The starting design is a nanobody that sits against a largely helical, acidic patch of the DNA mismatch repair protein MutT from Phyllobacterium. All structures and outcomes here are computed estimates, not measurements.

Target sequence: MDQIPLSATVDGVSAVCIRDGAFLLVERGREPSKGWLAFPGGRREEDETPQDAAIRELYEETGIVATGVSYLTTVTFDYSTPEFPSPKPFRLAVFLAHDPTGEAVAADDAAAVHWLRVDEMAAFDVTESVLEVAYDLASSFES

Starting nanobody: DVQLQASGGGSVQAGGSLRLSCVASQNLDIFYGLGWYRQVPGSQRERVALITSEEIKYAGSVEGRFTISRDNAKNSIYLQMNNLKPEDSAVYYCRAVLRRSYWGQGTQVTVSS

The two are predicted to dock like this:
């Protein structure tokens, strides 16, 4: 069965980076959800594949270089701004980063970086999808 | 699935004490975090207390007055609330965190001046 191209069905991307059992999260520097932790990510640029966008956003926000990404899942949440208060669905493609190298340092729109194991995330304001994705990945490594 | 049952709320005069209880349907050791939150109508739910494997945290407004604790044998989480103030009046919810947050149904605390 042929897949529908991700570029036709998603609004943004994120990259899951794992090192020594810990997940790289960025603290949002802007509203909405300023101060909440999420996977590095953002909107795709025009003519950019979702895969390339995930690699680019990971680098721009944290300085981490990935050699590639694998698709994990797409999450949907309602998105609104003061300019567009009616909620609209936002589809976020979540990718696993391959062979990530470099030292993570908060850059661009990120206020801070955190390396958290899934069992540490309860102490932080972590977006709902981050917790679910991290839990599922951590559980799959233990089986 | 995880179910949480909260109880122990009630009415008390300022300066009084209450102890909230929350019984989980699962062993407490499976959870990454256990906590209590409160909500006043028209406001967001706010964190009051949290236990993780690494730490215990309190909201600044309750520190020194409230104590969170657990009893693994009874699958229960407690919130001891001392020196209660009218601004502590809220619905209190317990929370347990694993793949997602699981919430109790809430128990009302009313503190009269």
């Amino acid at each position: 069965m042929d897949q529908i191209p991700l570029s036709a069905t998603v609004d943004g991307v994120s990259a899951v980076c794992i090192r020594d059992g810990a997940f790289l999260l960025v603290e949002r520097g802007r509203e909405p959800s300023k101060g909440w932790l999420a996977f590095p990510g953002g909107r795709r640029e025009e003519d950019e594949t979702p895969q390339d966008a995930a690699i680019r956003e990971l680098y721009e926000e944290t300085g981490i270089v990935a050699t590639g990404v694998s698709y994990l899942t797409t999450v949907t949440f309602d998105y609104s701004t003061p300019e567009f208060p009616s909620p609209k669905p936002f589809r976020l493609a979540v990718f696993l980063a391959h062979d990530p190298t470099g030292e993570a340092v908060a850059a661009d729109d990120a206020a801070a970086v955190h390396w958290l194991r899934v069992d540490e995330m309860a102490a932080f304001d972590v977006t709902e999808s981050v917790l679910e994705v991290a839990y599922d990945l951590a559980s799959s490594f233990e089986s | 699935d995880v179910q949480l049952q909260a109880s122990g709320g009630g009415s008390v005069q300022a300066g009084g004490s209450l102890r909230l209880s929350c019984v989980a349907s699962q062993n407490l050791d499976i959870f990454y975090g256990l906590g209590w939150y409160r909500q006043v109508p028209g406001s967001q739910r706010e964190r009051v207390a949290l236990i993780t494997s690494e730490e215990i945290k309190y909201a600044g407004s309750v520190e020194g007055r409230f104590t969170i604790s657990r009893d693994n044998a009874k699958n229960s989480i407690y919130l001891q609330m001392n020196n209660l103030k009218p601004e502590d009046s809220a619905v209190y919810y317990c929370r347990a965190v694993l793949r997602r947050s699981y919430w109790g149904q809430g128990t009302q605390v009313t503190v009269s001046s």

Residues are numbered sequentially along each chain, without an antibody numbering scheme. In CDR1, the binder's Y32 lies against target V118, D119 and Y135. In CDR2, L50 rests on target A123, while E54 forms a salt bridge with target R117, close to the like charge of target E120. In CDR3, V97 meets target A122, L98 leans on target Y135, and R99 runs along target E132 and Y135 to pair with D136.

## Trial 1: E55F and R99V

Problem: What happens when the binder takes two hydrophobic substitutions, E55F in CDR2 and R99V in CDR3?

Solution: The variant ranks far lower than the start and has no reliable pose. E55 only grazed target A123, whereas R99 lay along target E132 and Y135 and paired with D136. Valine's lack of reach and charge is a plausible cause, though E55F may contribute.

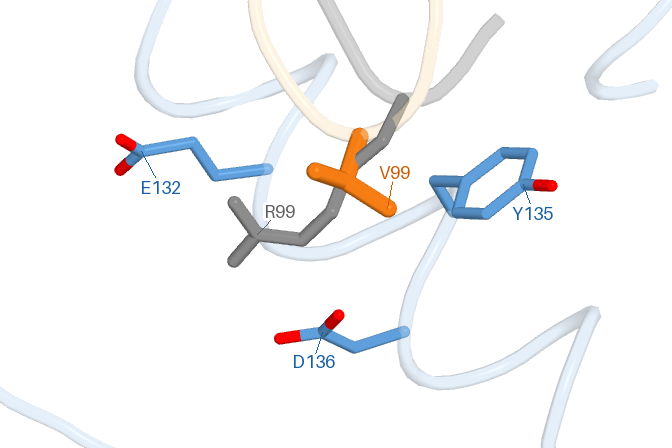
R99V near target E132, Y135 and D136, with the old side chain gray, the new one orange and target residues blue. Here and below, any dashes link polar atoms that lie close in one sampled model; only those that persist from model to model count as bonds in the text.

## Trial 2: L98V and R99P

Problem: How does the start respond to L98V and R99P, side by side in CDR3?

Solution: It scores far below the original, and its placement becomes uncertain. Both original residues touched target Y135. Valine is shorter than leucine, while proline restricts the backbone and cannot pair with target D136, so either could be responsible.

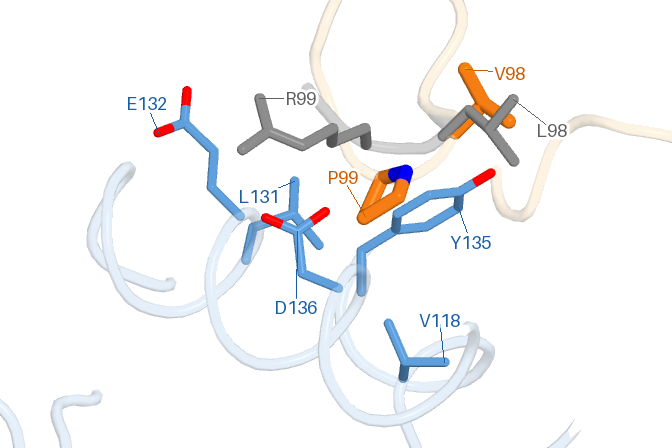
L98V and R99P laid onto the earlier pose, with target L131, E132, Y135 and D136.

## Trial 3: T52W

Problem: What does T52W, a much larger side chain in CDR2, do?

Solution: Predicted affinity decreases sharply, and no dependable pose emerges. T52 made only glancing contact with target A122 and A123. A light contact need not mean spare room, and tryptophan may crowd the helix or distort its own loop.

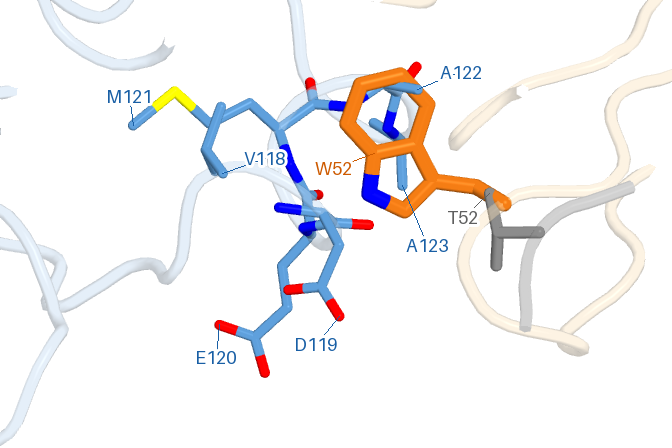
T52W laid onto the earlier pose, beside target V118 through A123.

## Trial 4: R99Y

Problem: What is the effect of R99Y alone in CDR3?

Solution: The design ranks far lower, without a convincing pose. Tyrosine could in principle stack on target Y135, but it cannot replace the salt bridge to target D136. This isolated substitution suggests that the position needs arginine's charge, its flexible reach, or both.

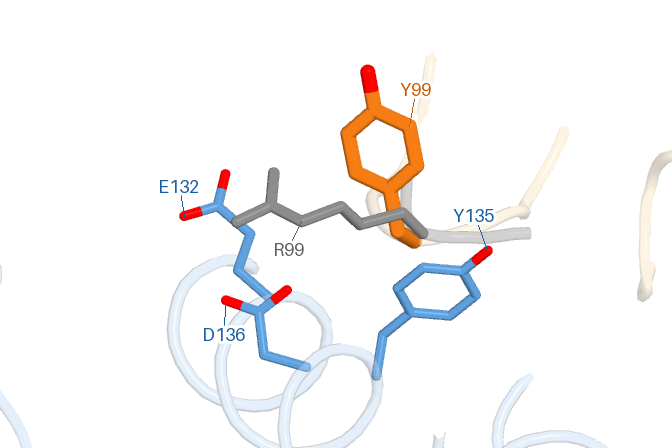
R99Y with target E132, Y135 and D136.

## Trial 5: S53K and E54D

Problem: How does CDR2 fare with S53K and E54D together?

Solution: Predicted affinity increases, and this variant becomes the current lead. S53 had no consistent target contact, but K53 lies against target D119 and forms a salt bridge with it, despite the positive target R117 nearby. The shorter D54 loses the bridge to R117 in this model and stays near target E120. The new charge pair may explain the gain, but neither substitution is tested alone.

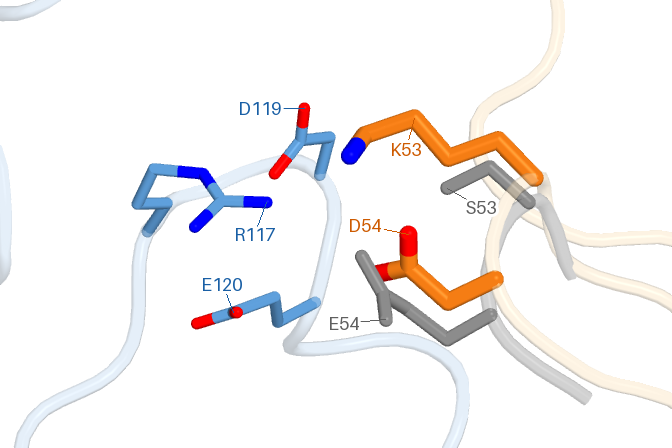
S53K and E54D with target R117, D119 and E120.

## Trial 6: L50Y and D54N

Problem: What follows from L50Y and D54N in the current lead's CDR2?

Solution: The pair scores far below the current lead. Y50 rests on target A123 just as leucine did, and neutral N54 skims target E120 without the former like-charge pairing. These contacts do not explain the drop.

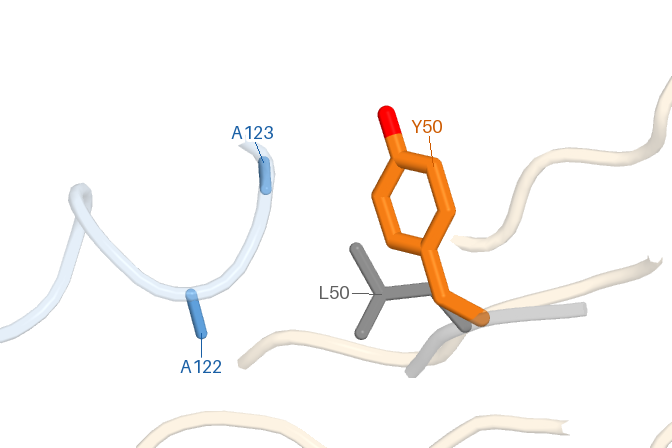
L50Y with target A122 and A123.

## Trial 7: K53Q and K57I

Problem: What happens when K53Q and K57I remove two positive charges from CDR2?

Solution: The variant ranks higher and takes over as the current lead. Q53 still lies against target D119, giving up the salt bridge but also the like-charge approach to target R117. I57 brushes target A123, as lysine did. Elsewhere, the binder's D54 comes near target D119, and its S101 loses a hydrogen bond to target E128.

Relief of repulsion from R117 may help, although K57I could also account for the gain. The salt bridge from position 53 is evidently dispensable in this combination.

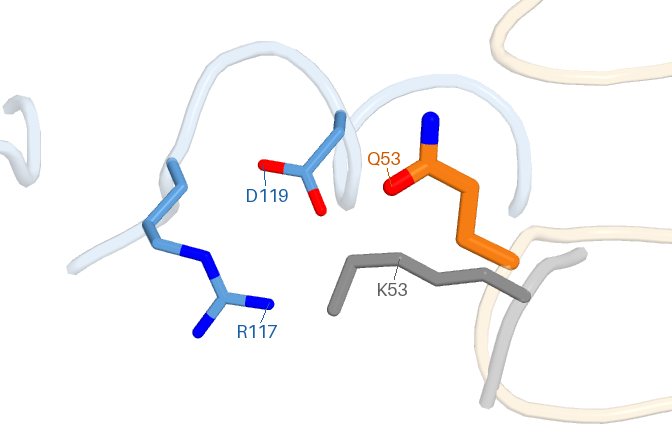
K53Q with target R117 and D119.

## Trial 8: Y32S and L50V

Problem: How do two smaller side chains, Y32S in CDR1 and L50V in CDR2, affect the design?

Solution: Predicted affinity is far lower than the current lead's, and the pose is unresolved. Y32 spanned target V118, D119 and Y135, while L50 covered target A123. Shrinking both probably removes too much packing surface, though their shares cannot be separated.

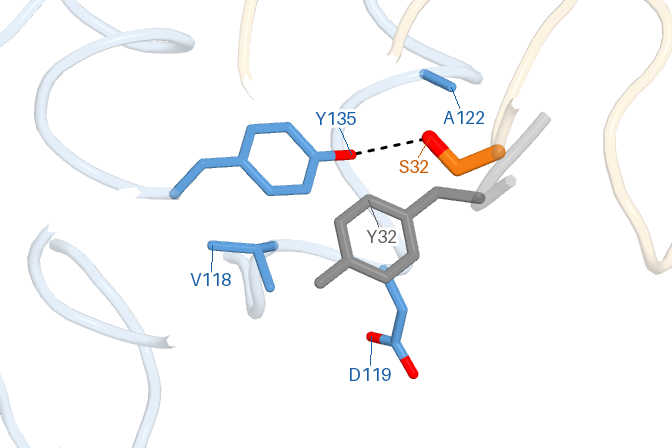
Y32S with target V118, D119, A122 and Y135.

## Trial 9: R100N

Problem: What does R100N do in CDR3?

Solution: This design ranks lower than the current lead. R100 formed a salt bridge with target E132, and N100 touches and hydrogen-bonds to the same glutamate. The partner is kept, which suggests that a neutral hydrogen bond only partly replaces a charge pair on this acidic helix.

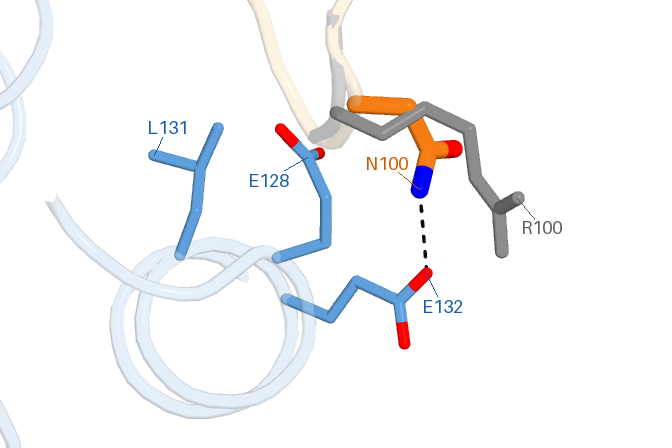
R100N with target E128, L131 and E132.

## Trial 10: Y32L and R99H

Problem: What comes of combining Y32L in CDR1 with R99H in CDR3?

Solution: Predicted affinity decreases steeply. L32 keeps target V118 and Y135 but no longer meets D119. H99 stays against target Y135 and makes a backbone-to-backbone hydrogen bond with E132, but lacks the salt bridge to D136. The binder's D54 also loses its bridge to target R117, which has reappeared in the current lead. Any of these losses could contribute.

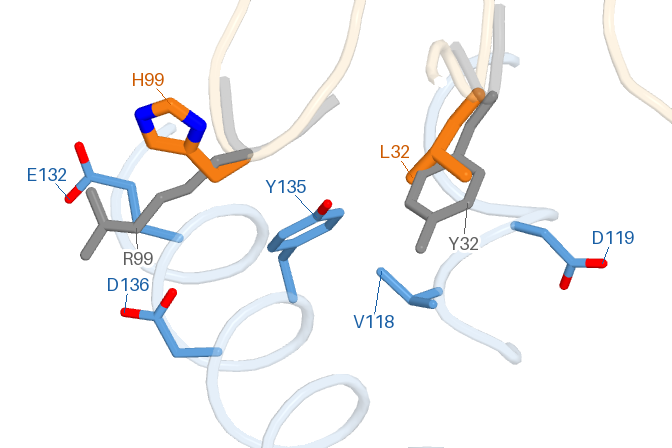
Y32L and R99H with target V118, D119, E132, Y135 and D136.

## Trial 11: S101R

Problem: How does the design respond to S101R in CDR3?

Solution: It scores above the current lead and replaces it. S101 offered only a backbone hydrogen bond to target E128, a contact that comes and goes between models. R101 forms a salt bridge with E128, lies against target V126 and L131, and hydrogen-bonds to the backbone of target F124 and V126.

Arginine seems well matched here. Its hydrocarbon stem can cover nonpolar side chains while its charged tip serves both an acid and the loop's backbone oxygens.

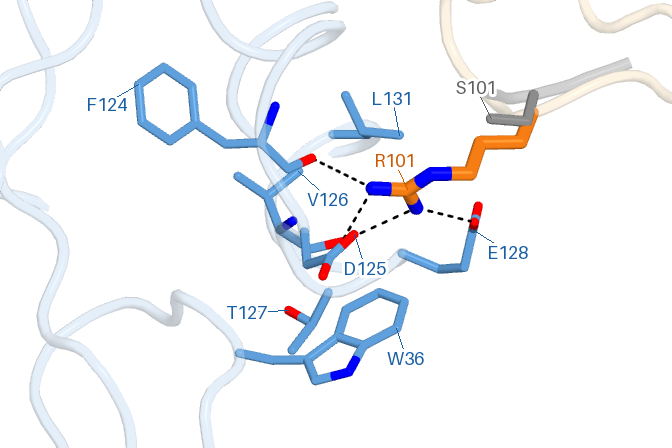
S101R with target F124, V126, E128 and L131 among the surrounding residues.

## Trial 12: L98F

Problem: What changes with an aromatic ring in CDR3, through L98F?

Solution: The variant ranks far below the current lead. F98 lies against target Y135, as leucine did, and gains no new partner. The contacts give no clear reason, though a larger, flatter side chain may fit less well.

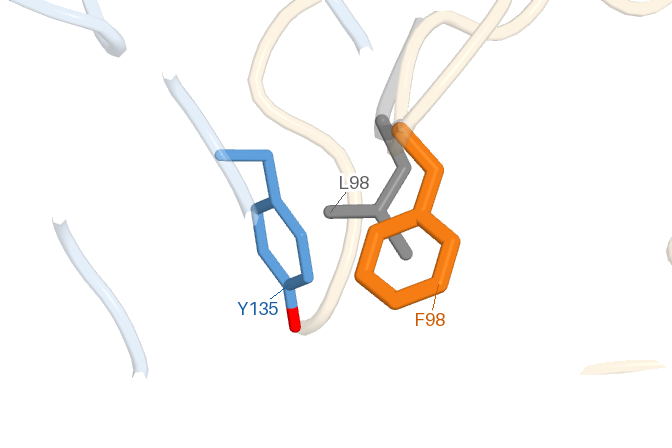
L98F with target Y135.

## Trial 13: R99V and R101Q

Problem: How does CDR3 fare with R99V and R101Q?

Solution: Predicted affinity is much lower, and the binder cannot be placed with confidence. R99 paired with target D136, and R101 with target E128. Neither replacement can form a salt bridge, so the loop probably loses its hold on the acidic helix.

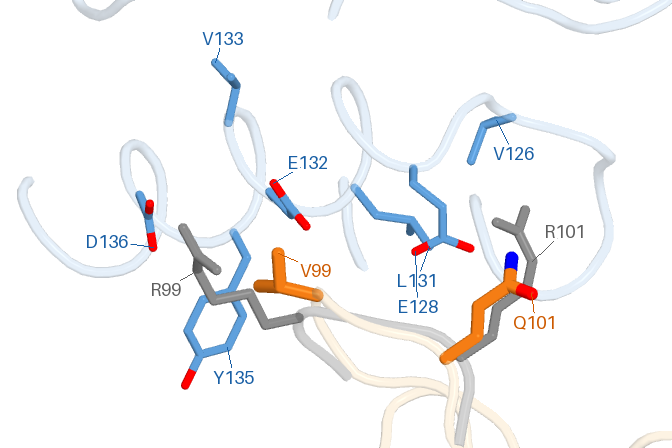
R99V and R101Q laid onto the earlier pose, with target V126, E128, E132, Y135 and D136.

## Trial 14: L98S and R101S

Problem: What is the result of placing serines in CDR3 with L98S and R101S?

Solution: The design scores far below the current lead. S98 hardly reaches target Y135. S101 just grazes target L131, without arginine's bonds to target F124, V126 and E128. The binder's L50 gains contact with target A122, and its D54 moves away from target D119, but these shifts apparently cannot offset the lost CDR3 contacts.

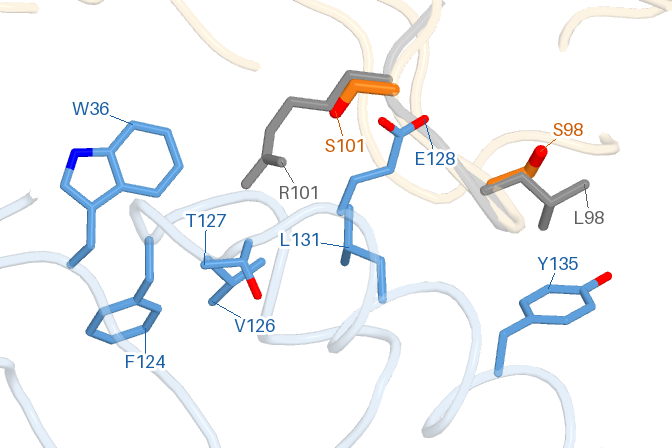
L98S and R101S with target F124, V126, E128, L131 and Y135.

## Trial 15: Y32W and D54N

Problem: What do Y32W in CDR1 and D54N in CDR2 do together?

Solution: They rank far lower than the current lead. W32 keeps tyrosine's partners, target V118, D119 and Y135. N54 only brushes D119, escaping the like charges of D119 and E120 but losing the salt bridge to target R117. The binder's R101 gains contact with target W36, while its R100 loses the bridge to target E132. The missing charge pairs may matter, but so may tryptophan's bulk.

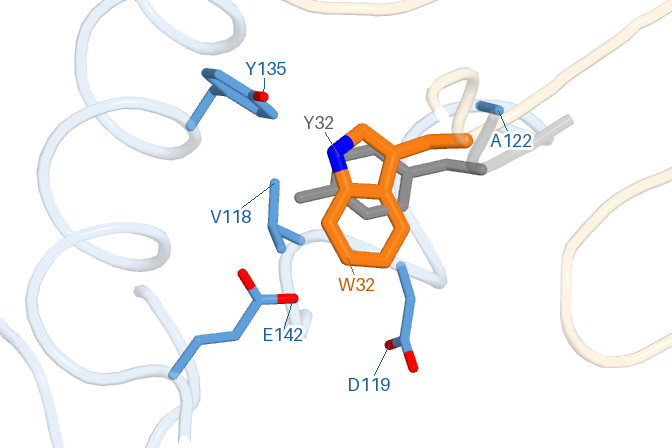
Y32W with target V118, D119, A122 and Y135.

## Trial 16: L98I

Problem: What happens when L98I exchanges leucine for its isomer in CDR3?

Solution: Predicted affinity decreases greatly, and no trustworthy pose remains. L98 rested on target Y135. Isoleucine is similarly sized and hydrophobic but branches closer to the backbone. Together with L98F, this suggests that shape matters here, either for meeting Y135 or for setting the loop.

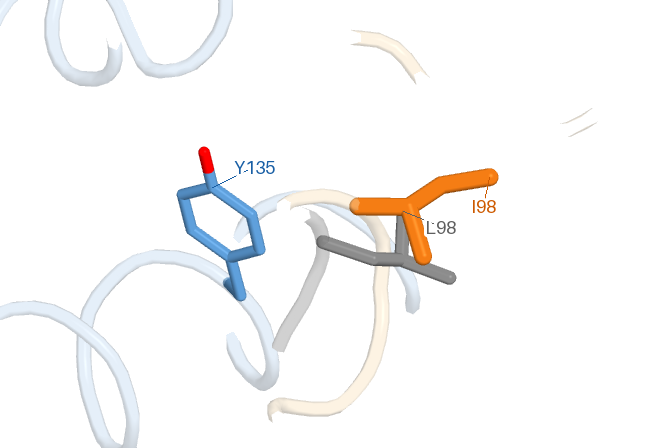
L98I with target Y135.

## What this target wants

The best design comes from trial 11 and ranks far higher than the start, with a confidently predicted interface. It carries S53Q, E54D, K57I and S101R.

Final nanobody: DVQLQASGGGSVQAGGSLRLSCVASQNLDIFYGLGWYRQVPGSQRERVALITQDEIIYAGSVEGRFTISRDNAKNSIYLQMNNLKPEDSAVYYCRAVLRRRYWGQGTQVTVSS

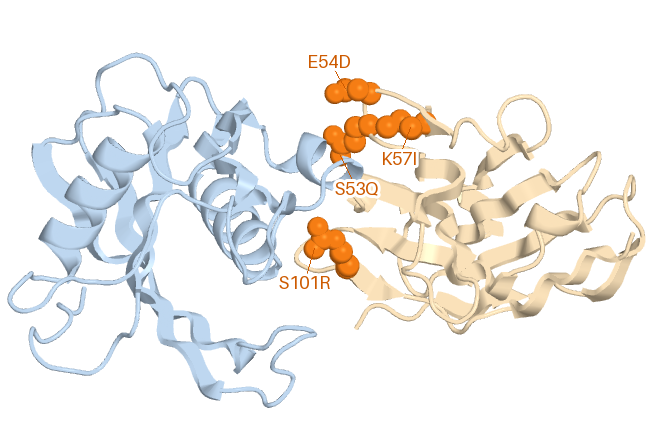
The final complex, with the target pale blue, the binder pale orange and side chains that differ from the start as orange spheres.

The predictions favor a positively charged CDR3 along the target's acidic helix: R99 for D136, R100 for E132 and R101 for E128, with R101 also reaching the neighboring loop's backbone. Single substitutions support arginine at each position.

They also favor closely fitted packing. The binder's L98 and Y32 share target Y135, V97 covers target A122 and L131, and L50 rests on target A123. The binder's R95 and framework R47 hydrogen-bond to the backbone of target A122 and A123, respectively, although these arginines and V97 are never varied. At the mixed charges of target R117, D119 and E120, the favored binder has a neutral Q53 and an acidic D54. Evidence for positions 32, 50, 53, 54 and 57 comes only from paired substitutions.

The predictions argue against removing the charges at binder positions 99 to 101, putting tryptophan at position 52, or replacing L98, even with a residue as similar as isoleucine.